The target is a putative CoA-binding protein from Actinomycetota, and the binder is an antibody Fv made of a heavy and a light variable domain.

Target sequence: MDIAQIVRDTKTIAVVGASANPARPSNEVYRYLRATGDYTLYPVNPTITELDGDQAYASLADLPVVPDLVDVFRRTEELPGVLAEVLALPTRPKTLWLQEGLIDEAVAAEARAAGMSVVMDRCLKVEHARLR

Starting design: VH: QVQLQQSDAELVKPGASVKISCKASGYTFTNYVIHWVKQKPEQGLEWIGYIRPRRGDTKYNEKFKGKATLTADKSSSTAYMQLNSLTSEDSAVYFCKMTGKRYWGQGTTLTVSS VL: DIVMTQSQKFMSTSLGNRVSVTCKASQNIYAEVAWFQQKPGQSPKTLIYSASRRNSGVPDRFTGSGSGTDFTLTINNVQSEDLAEYFCQQSQDITKTFGGGTKLEIK

Predicted structure:
């Protein structure tokens, strides 16, 4: 697993827990990733139909593609449920990315056993900015 | 190019039903939500509801529950709105619009005349 | 429902002037507002989305600003083709709502 390779190779990102609230880290990261122009972004949040001009999706199952990377902004206790959604997709995403403060070794082990790269406790915005 | 082509204007009698169509082209129909909007000259714009074509699920403005029924046909890339029990209050221009790419249909004028 | 209020129903201006159309939301909607232009006999056209992002093909004399509850559409260097009605719409809630509209007249 190489974070630099993941950041460069990813083309599609689902942002789980996307929010319009600028006080939320998910909003900051979402707007950063959009501004790069590097990625196609899919906001996932069942309480909205759009975010920042992009169509939002209620669940991962609703996405028009299987994303390359699933970027997770959820509470730690919700991570097993997010993984269950990921594993129910027709094929596996390449990367499960758990944002800052999210560490779950059992979820990570299960995702890796399914053939995914897993990043925990890192900000995708920060890692992208380091590689400029 | 993205296009939402709506059916022609309708002149109908009170009590009847009408079904307005919105045919999508130039994009993958099942990837985007279709919203429906009513416009009366004196009342401005009102959101009726949406349909998500992939799953067929809908959400309605409470004011239009029982009045409007939204459906979609994936095979023809067409969204439909049926309006029931028509009255003069239903006379308006009706638009479909898609989320994401921000296109509007051209509008369908409905006239309910006794 | 989130109420969107456009307090001015009519505005009158001259060619080349600057005009501002305002819209107030009944609760915080962050930046989740769009602005539409509707010319007589036509369907609405999206000008601005996400409060300040200009839609493709829209002249840069149209700008959007604001966040939270107070939003403004500014038209610089008004042209004769800007004769239209202007609406705001919130997209924060699943139930979408529109402002009442502002008709721009050009003397």
């Amino acid at each position: 697993m190489d974070i630099a390779q993941i950041v460069r190779d990813t083309k599609t990102i689902a942002v789980v827990g996307a929010s319009a609230n600028p006080a939320r880290p998910s909003n900051e990261v979402y707007r950063y990733l959009r501004a790069t122009g590097d990625y196609t972004l899919y906001p996932v949040n069942p309480t909205i139909t759009e975010l920042d001009g992009d169509q939002a999706y209620a669940s991962l199952a609703d996405l028009p593609v299987v994303p390359d990377l699933v970027d997770v902004f959820r509470r730690t206790e919700e991570l097993p449920g997010v993984l269950a959604e990921v594993l129910a997709l027709p094929t596996r995403p390449k990367t499960l990315w758990l944002q800052e403060g999210l560490i779950d070794e059992a979820v990570a082990a299960e995702a890796r056993a399914a053939g995914m790269s897993v990043v925990m406790d890192r900000c995708l915005k920060v890692e992208h900015a380091r590689l400029r | 190019q993205v296009q939402l082509q709506q059916s022609d204007a309708e002149l109908v009698k009170p009590g009847a039903s009408v079904k307005i169509s919105c045919k999508a082209s130039g994009y993958t129909f099942t990837n985007y939500v279709i919203h429906w909007v009513k416009q009366k000259p004196e009342q401005g714009l009102e959101w009726i509801g949406y349909i998500r074509p992939r799953r067929g699920d809908t959400k309605y403005n409470e004011k239009f529950k029982g009045k409007a029924t939204l459906t979609a046909d994936k095979s023809s890339s067409t969204a439909y709105m049926q309006l029931n029990s028509l009255t003069s209050e239903d006379s308006a221009v009706y638009f479909c619009k898609m989320t994401g790419k921000r296109y509007w249909g051209q509008g369908t004028t409905l006239t309910v005349s006794s | 429902d989130i109420v969107m209020t456009q307090s001015q129903k009519f505005m009158s201006t001259s060619l080349g002037n600057r005009v501002s159309v305002t819209c107030k939301a009944s609760q915080n909607i962050y930046a989740e507002v769009a602005w539409f232009q509707q010319k007589p006999g036509q369907s609405p056209k999206t000008l601005i989305y996400s409060a300040s992002r200009r839609n493709s093909g829209v002249p840069d004399r149209f700008t959007g600003s604001g966040s939270g509850t107070d939003f403004t559409l500014t038209i610089n260097n008004v042209q004769s083709e800007d004769l239209a009605e202007y609406f705001c719409q919130q997209s924060q809630d699943i139930t979408k709502t529109f402002g009442g509209g502002t008709k721009l007249e050009i003397k």

The site consists mostly of loops. At its center is a polar stretch of the target running from T47 through the acidic E50 and D52 to Q55. The heavy chain also reaches target D62 and P64, while the light chain extends to target A20, N21 and P22 and to a helix bearing R31 and R34. Residues are numbered sequentially along each chain, not by an antibody scheme. All structures and binding effects here are computed, not measured.

## Variant 1: heavy G100→N / light R53→Y

Heavy G100, in CDR-H3, only grazes target G53 and Q55. Light R53, in CDR-L2, lies against target R34 and holds target D52 by a salt bridge and a hydrogen bond to its backbone. The predicted interface for this pair is likely worse than that of the starting design, which is retained.

The asparagine hydrogen-bonds to target E50, but the tyrosine gives up D52, and heavy R102 and light E32 lose their bonds to the target backbone. These losses probably outweigh the gain, though neither mutation is tested alone.

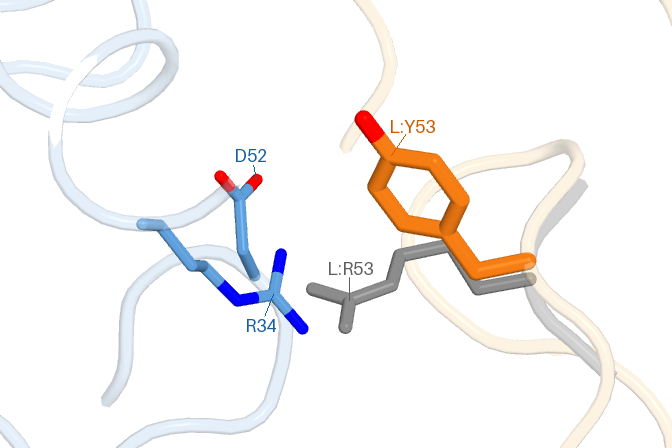
Light R53→Y near target R34 and D52, with the old side chain gray, the new one orange and target residues blue. The close-ups each come from a single predicted structure, whose polar contacts are dashed; a bond that most other predictions lack is treated as absent in the text.

## Variant 2: light Y49→R / light K96→L

Light Y49, a framework residue, rests against target G53, and light K96 in CDR-L3 hydrogen-bonds to target T49. What these mutations do is sharply reduce predicted binding, and both are dropped.

The variant cannot be placed reliably on the target. Losing an aromatic surface and a hydrogen-bond donor together is a plausible cause.

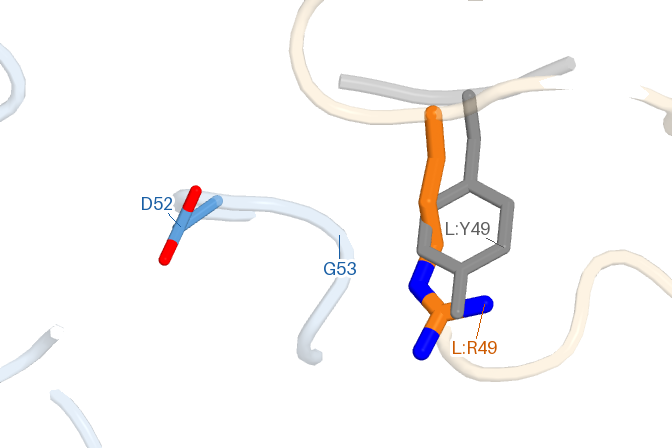
Light Y49→R with target D52 and G53.

## Variant 3: light S91→K

Light S91, in CDR-L3, sits against target E50. Following its mutation to lysine, the modelled complex shows greatly impaired binding, so serine stays.

No dependable binding geometry emerges. Although lysine complements the charge of glutamate, its long side chain may not fit the available space.

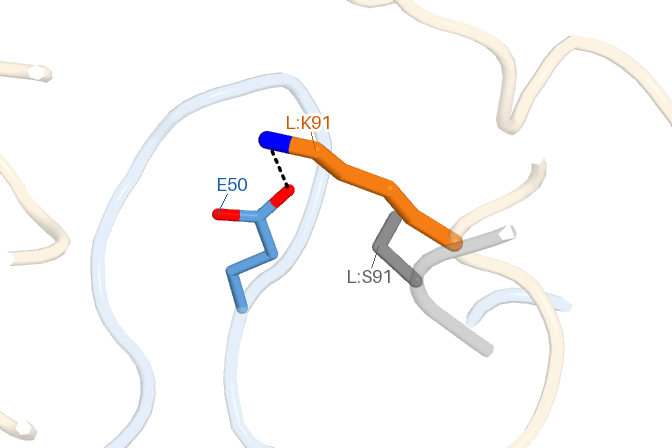
Light S91→K with target E50.

## Variant 4: light A31→V

Light A31, in CDR-L1, makes no consistent contact with the target. Once valine takes its place, binding is expected to fall far below that of the starting design, and the mutation is discarded.

The modelled arrangement is too uncertain for contacts to explain this. Added nonpolar bulk may be unwelcome near the charged target R31.

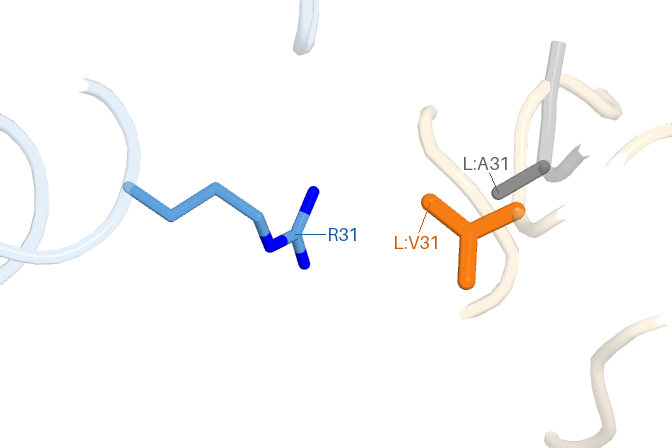
Light A31→V with target R31.

## Variant 5: light S50→G

Light S50, in CDR-L2, touches target D52 and hydrogen-bonds to it. The predicted interface with glycine is likely about equal to that of the starting design, which remains in place.

Glycine only brushes target D52 and G53, and light R53 shifts its salt bridge from target D52 to D54. That new pairing may help make the serine hydroxyl dispensable.

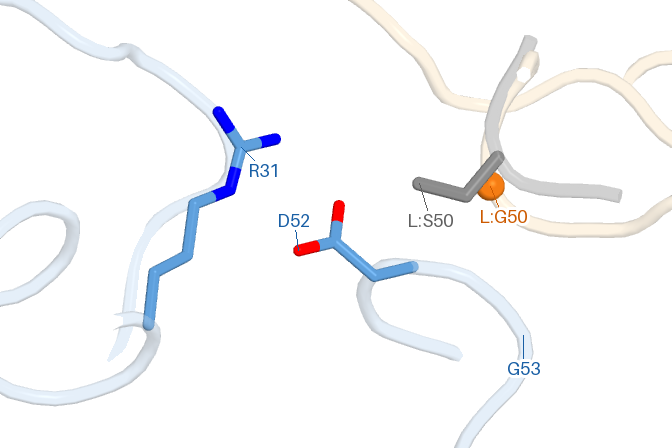
Light S50→G with target R31, D52 and G53.

## Variant 6: heavy T99→G / light R53→W

Heavy T99, in CDR-H3, lies against target E50 and Q55, while light R53 contacts target R34 and pairs with D52. The computed effect of the two mutations is to reduce binding severely, and neither is kept.

The complex has no well-defined structure to inspect. Glycine removes a central side chain and tryptophan cannot form a salt bridge, so either could be responsible.

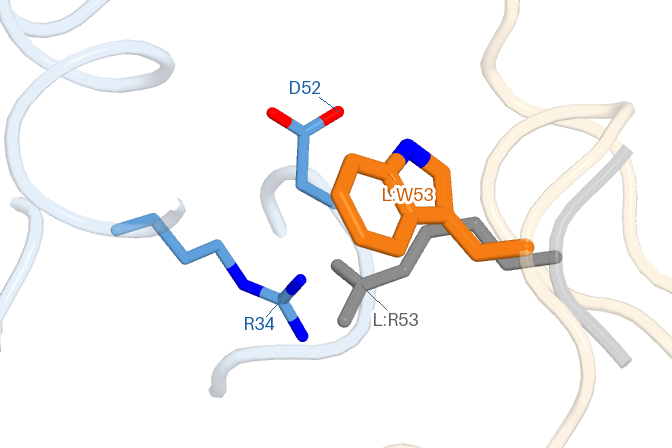
Light R53→W with target R34 and D52.

## Variant 7: light A31→T / light I94→L

Light A31 has no steady partner, and light I94 in CDR-L3 touches target T47. Following these mutations, the complex shows greatly improved predicted binding. This becomes the best design so far, and both are carried forward.

Light T31 hydrogen-bonds to target R31, and light L94 reaches target I48 as well as T47. Heavy-chain contacts also shift, with heavy T99 now hydrogen-bonding to target Q55. Threonine resembles valine in shape, so its hydroxyl may account for the contrast with variant 4, but the leucine's share cannot be separated.

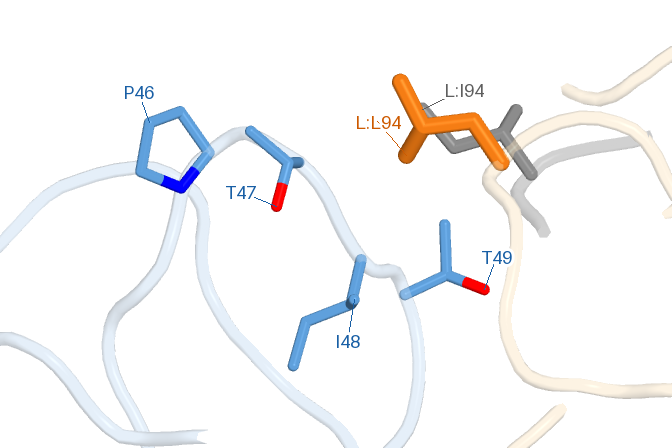
Light I94→L with target P46, T47, I48 and T49.

## Variant 8: heavy R54→D / heavy G100→P

Heavy R54, in CDR-H2, now lies against target D62 and bonds to its backbone. Heavy G100 skims target G53 and Q55. With both replaced, binding is expected to decrease steeply relative to the best design so far, and the pair is rejected.

No reliable placement is found. Aspartate could be repelled by target D62, and proline could deny CDR-H3 a conformation that glycine permits.

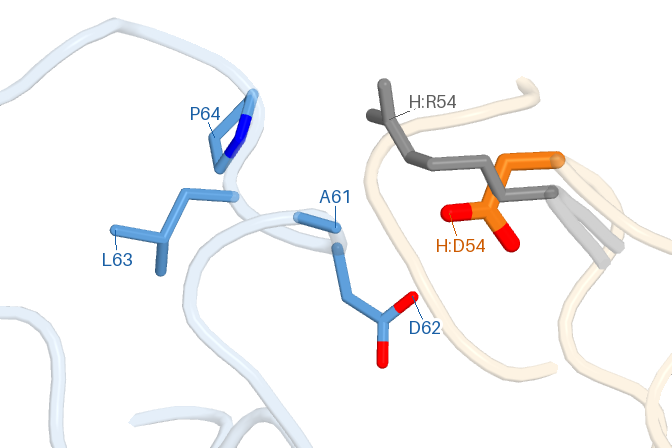
Heavy R54→D with target A61, D62, L63 and P64.

## Variant 9: heavy T99→H / light E32→L

Heavy T99 hydrogen-bonds to target Q55. Light E32, in CDR-L1, touches target A20 and bonds to the backbone of target D52, despite their like charges. The predicted interface for this variant is likely far worse than that of the best design so far, so it is set aside.

Its new contacts are uncertain. Leucine would relieve the repulsion but forfeit a hydrogen bond, while histidine may be too large for the threonine's place.

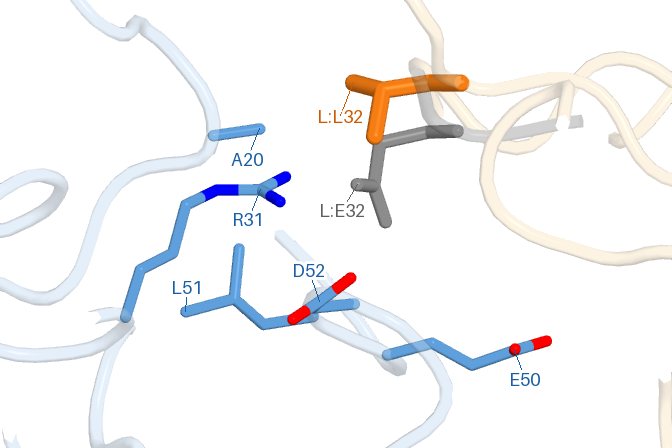
Light E32→L, with the variant laid onto the earlier design's pose, beside target A20, R31, E50, L51 and D52.

## Variant 10: heavy V33→D

Heavy V33, in CDR-H1, hydrogen-bonds to target Q55 through its backbone. What aspartate does here is boost predicted binding, and it joins the best design so far.

Heavy D33 keeps the backbone bond and adds a side-chain bond to Q55. Nearby, heavy R52 gains a bond to the backbone of target I48, and heavy R54 and R55 settle against target P64 and A61, respectively. The likely advantage is that a carboxylate can accept a hydrogen bond from the glutamine amide, which valine's side chain cannot.

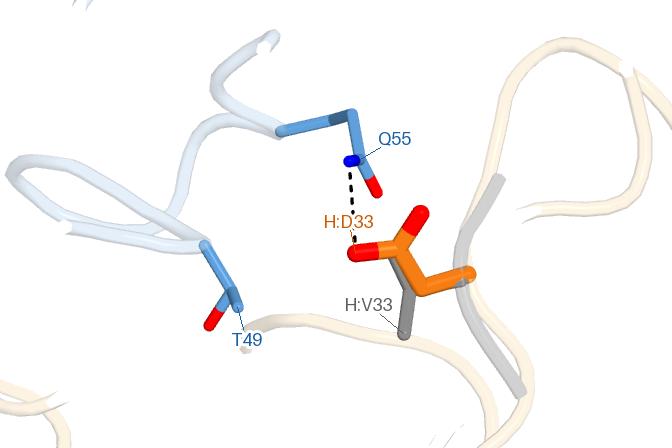
Heavy V33→D with target T49 and Q55.

## Variant 11: heavy R55→S / light S91→T

Heavy R55, in CDR-H2, touches target A61 and forms a salt bridge with D62. Light S91 rests on target E50. After both mutations, the modelled complex shows impaired binding, and neither is adopted.

Heavy S55 has no lasting target contact, whereas light T91 still meets E50 and light K96 gains a salt bridge to it. Loss of the arginine's contacts is therefore the likelier cause, although it is not isolated.

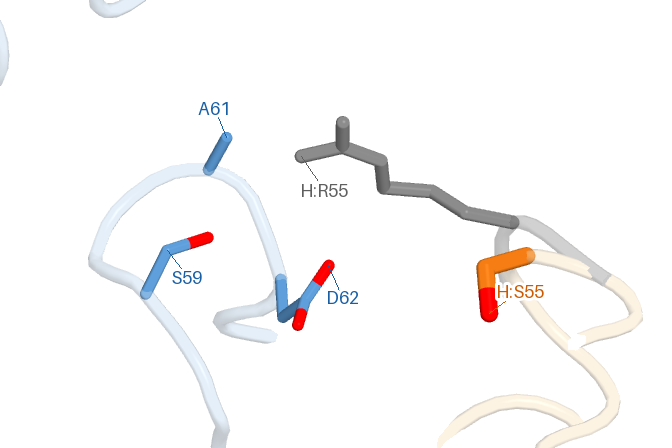
Heavy R55→S with target S59, A61 and D62.

## Variant 12: light Y30→I

Light Y30, in CDR-L1, covers target A20, N21 and P22. Once isoleucine is substituted, binding is expected to decrease relative to the best design so far, so tyrosine stays.

Isoleucine touches the same residues, but other contacts lapse, including the bond from light E32 to the backbone of target D52. A flat ring may fit this proline-containing loop better and help seat its neighbors.

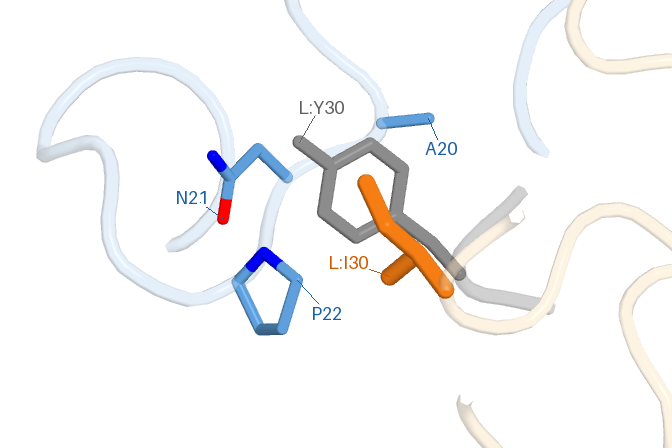
Light Y30→I with target A20, N21 and P22.

## Variant 13: light S50→D

Light S50 still hydrogen-bonds to target D52. The computed interface with aspartate is likely much worse than that of the best design so far, and serine is retained.

Light D50 forms salt bridges with target R31 and R34, but it also presses against the negative target D52, which loses its salt bridge to light R53. Glycine lost that bridge too without a net penalty, so repulsion between the carboxylates is the more probable explanation.

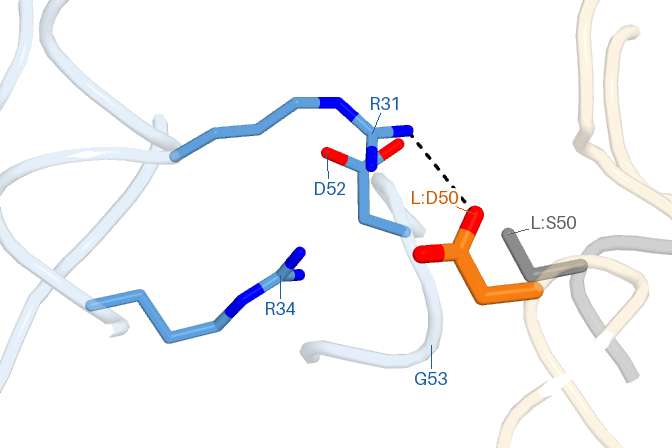
Light S50→D with target R31, R34, D52 and G53.

## Variant 14: light Q92→L / light D93→S

In CDR-L3, light Q92 makes only glancing contact with target A20, T47 and I48, and light D93 has no regular partner. What these mutations do is leave predicted binding about as it was, and they are not carried forward.

Both new residues remain marginal to the interface, which probably explains the result. Elsewhere, the heavy chain trades some packing for hydrogen bonds to target S59 and G53.

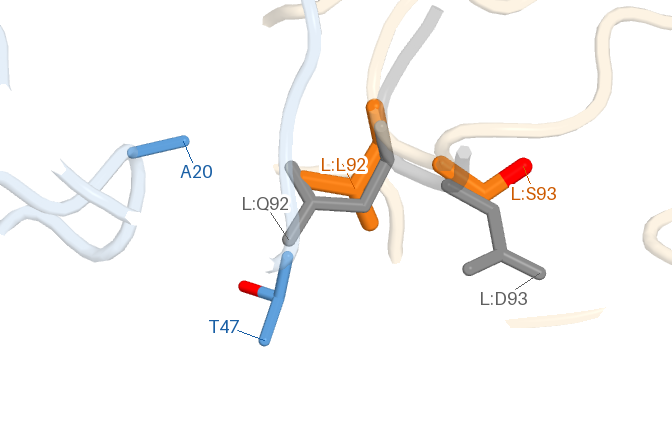
Light Q92→L / light D93→S with target A20 and T47.

## Variant 15: heavy N31→K / heavy Y32→G

In CDR-H1, heavy N31 touches target P64 and bonds through its backbone to target Y57, while heavy Y32 leans on target Q55. Following these mutations, predicted binding is strongly impaired, and both are discarded.

Lysine preserves the asparagine's contacts, but glycine hardly reaches Q55, and heavy R54 comes away from target P64. Removing the ring may both cost packing and loosen the loop, though a contribution from lysine cannot be excluded.

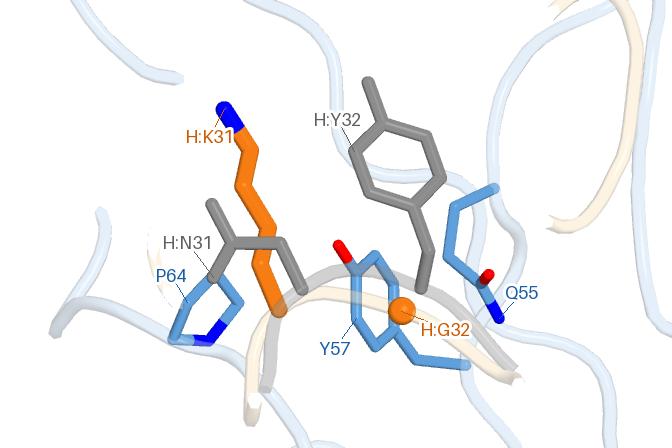
Heavy N31→K / heavy Y32→G with target Q55, Y57 and P64.

## Variant 16: heavy D57→H / light S91→N

Heavy D57, in CDR-H2, lies near the like-charged target D62, and light S91 contacts target E50. With both mutations in place, binding is expected to stay roughly level with the best design so far, which is unchanged.

Histidine removes the repulsion without finding a partner. Asparagine still contacts E50, but heavy T99 loses packing against target E50 and Q55. Small gains and losses may cancel.

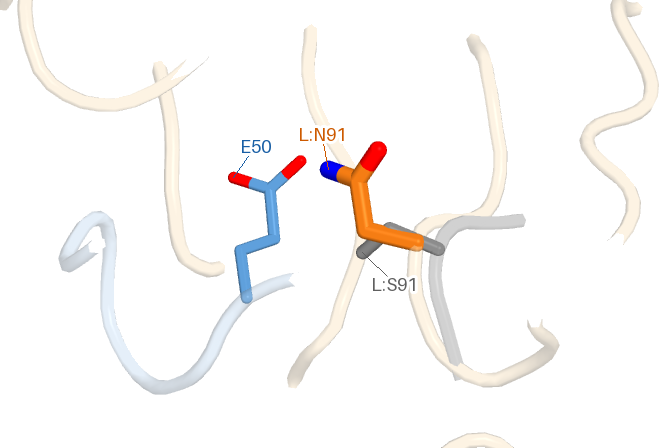
Light S91→N with target E50.

## Variant 17: heavy R54→K / light D93→G

Heavy R54 lies along target D62, L63 and P64 and bonds to the D62 backbone. Light D93 still lacks a steady contact. The predicted interface for this pair is likely better than that of the best design so far, and both mutations are kept.

Heavy K54 hydrogen-bonds to the backbones of target A61, D62 and L63, and light G93 makes a backbone-to-backbone bond with target T49. Lysine's compact ammonium group may suit this cluster of carbonyls, while glycine may allow a closer approach than aspartate or serine. Either or both could supply the gain.

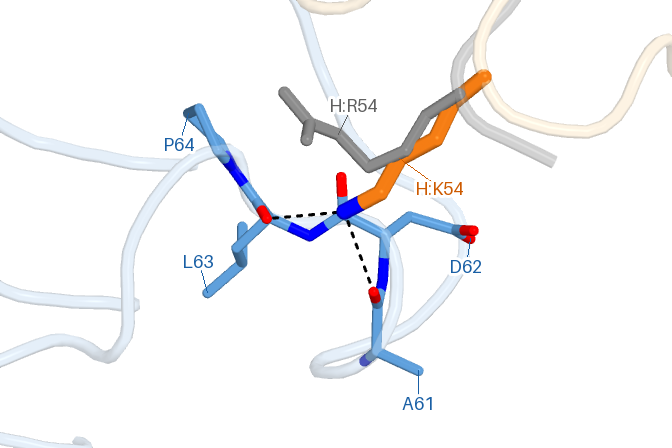
Heavy R54→K with target A61, D62, L63 and P64.

## The final design and the target's preferences

Variant 17 is the best design overall and is predicted to bind far better than the start. It carries heavy V33→D / heavy R54→K / light A31→T / light D93→G / light I94→L.

Final design: VH: QVQLQQSDAELVKPGASVKISCKASGYTFTNYDIHWVKQKPEQGLEWIGYIRPKRGDTKYNEKFKGKATLTADKSSSTAYMQLNSLTSEDSAVYFCKMTGKRYWGQGTTLTVSS VL: DIVMTQSQKFMSTSLGNRVSVTCKASQNIYTEVAWFQQKPGQSPKTLIYSASRRNSGVPDRFTGSGSGTDFTLTINNVQSEDLAEYFCQQSQGLTKTFGGGTKLEIK

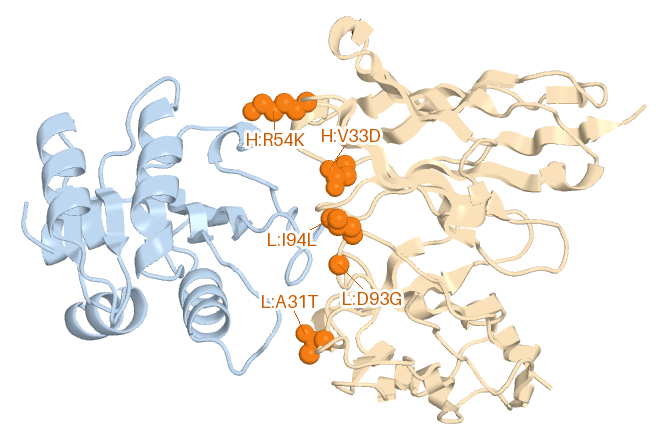
The whole final complex, with the target pale blue, the binder pale orange and side chains that differ from the start as orange spheres.

The predictions favor a largely polar interface with a few well-placed rings. On the heavy chain, target Q55 is best served by an acceptor such as aspartate at 33, supported by tyrosine at 32 and threonine at 99. The target's D62 loop favors positive side chains, with lysine at heavy 54 and arginine at heavy 55.

On the light chain, the favored pattern is aromatic residues at 30 and 49, a small hydroxyl-bearing residue at 31 for target R31, and glutamate at 32 and arginine at 53 to engage target D52. Along target T47 to E50, it is a compact polar residue at light 91, glycine at 93, leucine at 94 and lysine at 96. Many of these preferences rest on paired mutations and remain tentative.

The single mutations give the clearest warnings. The predictions disfavor isoleucine at light 30, valine at light 31, aspartate at light 50 and lysine at light 91. The last two suggest that a nearby opposite charge is not enough: a charged side chain also needs room, and distance from charges like its own.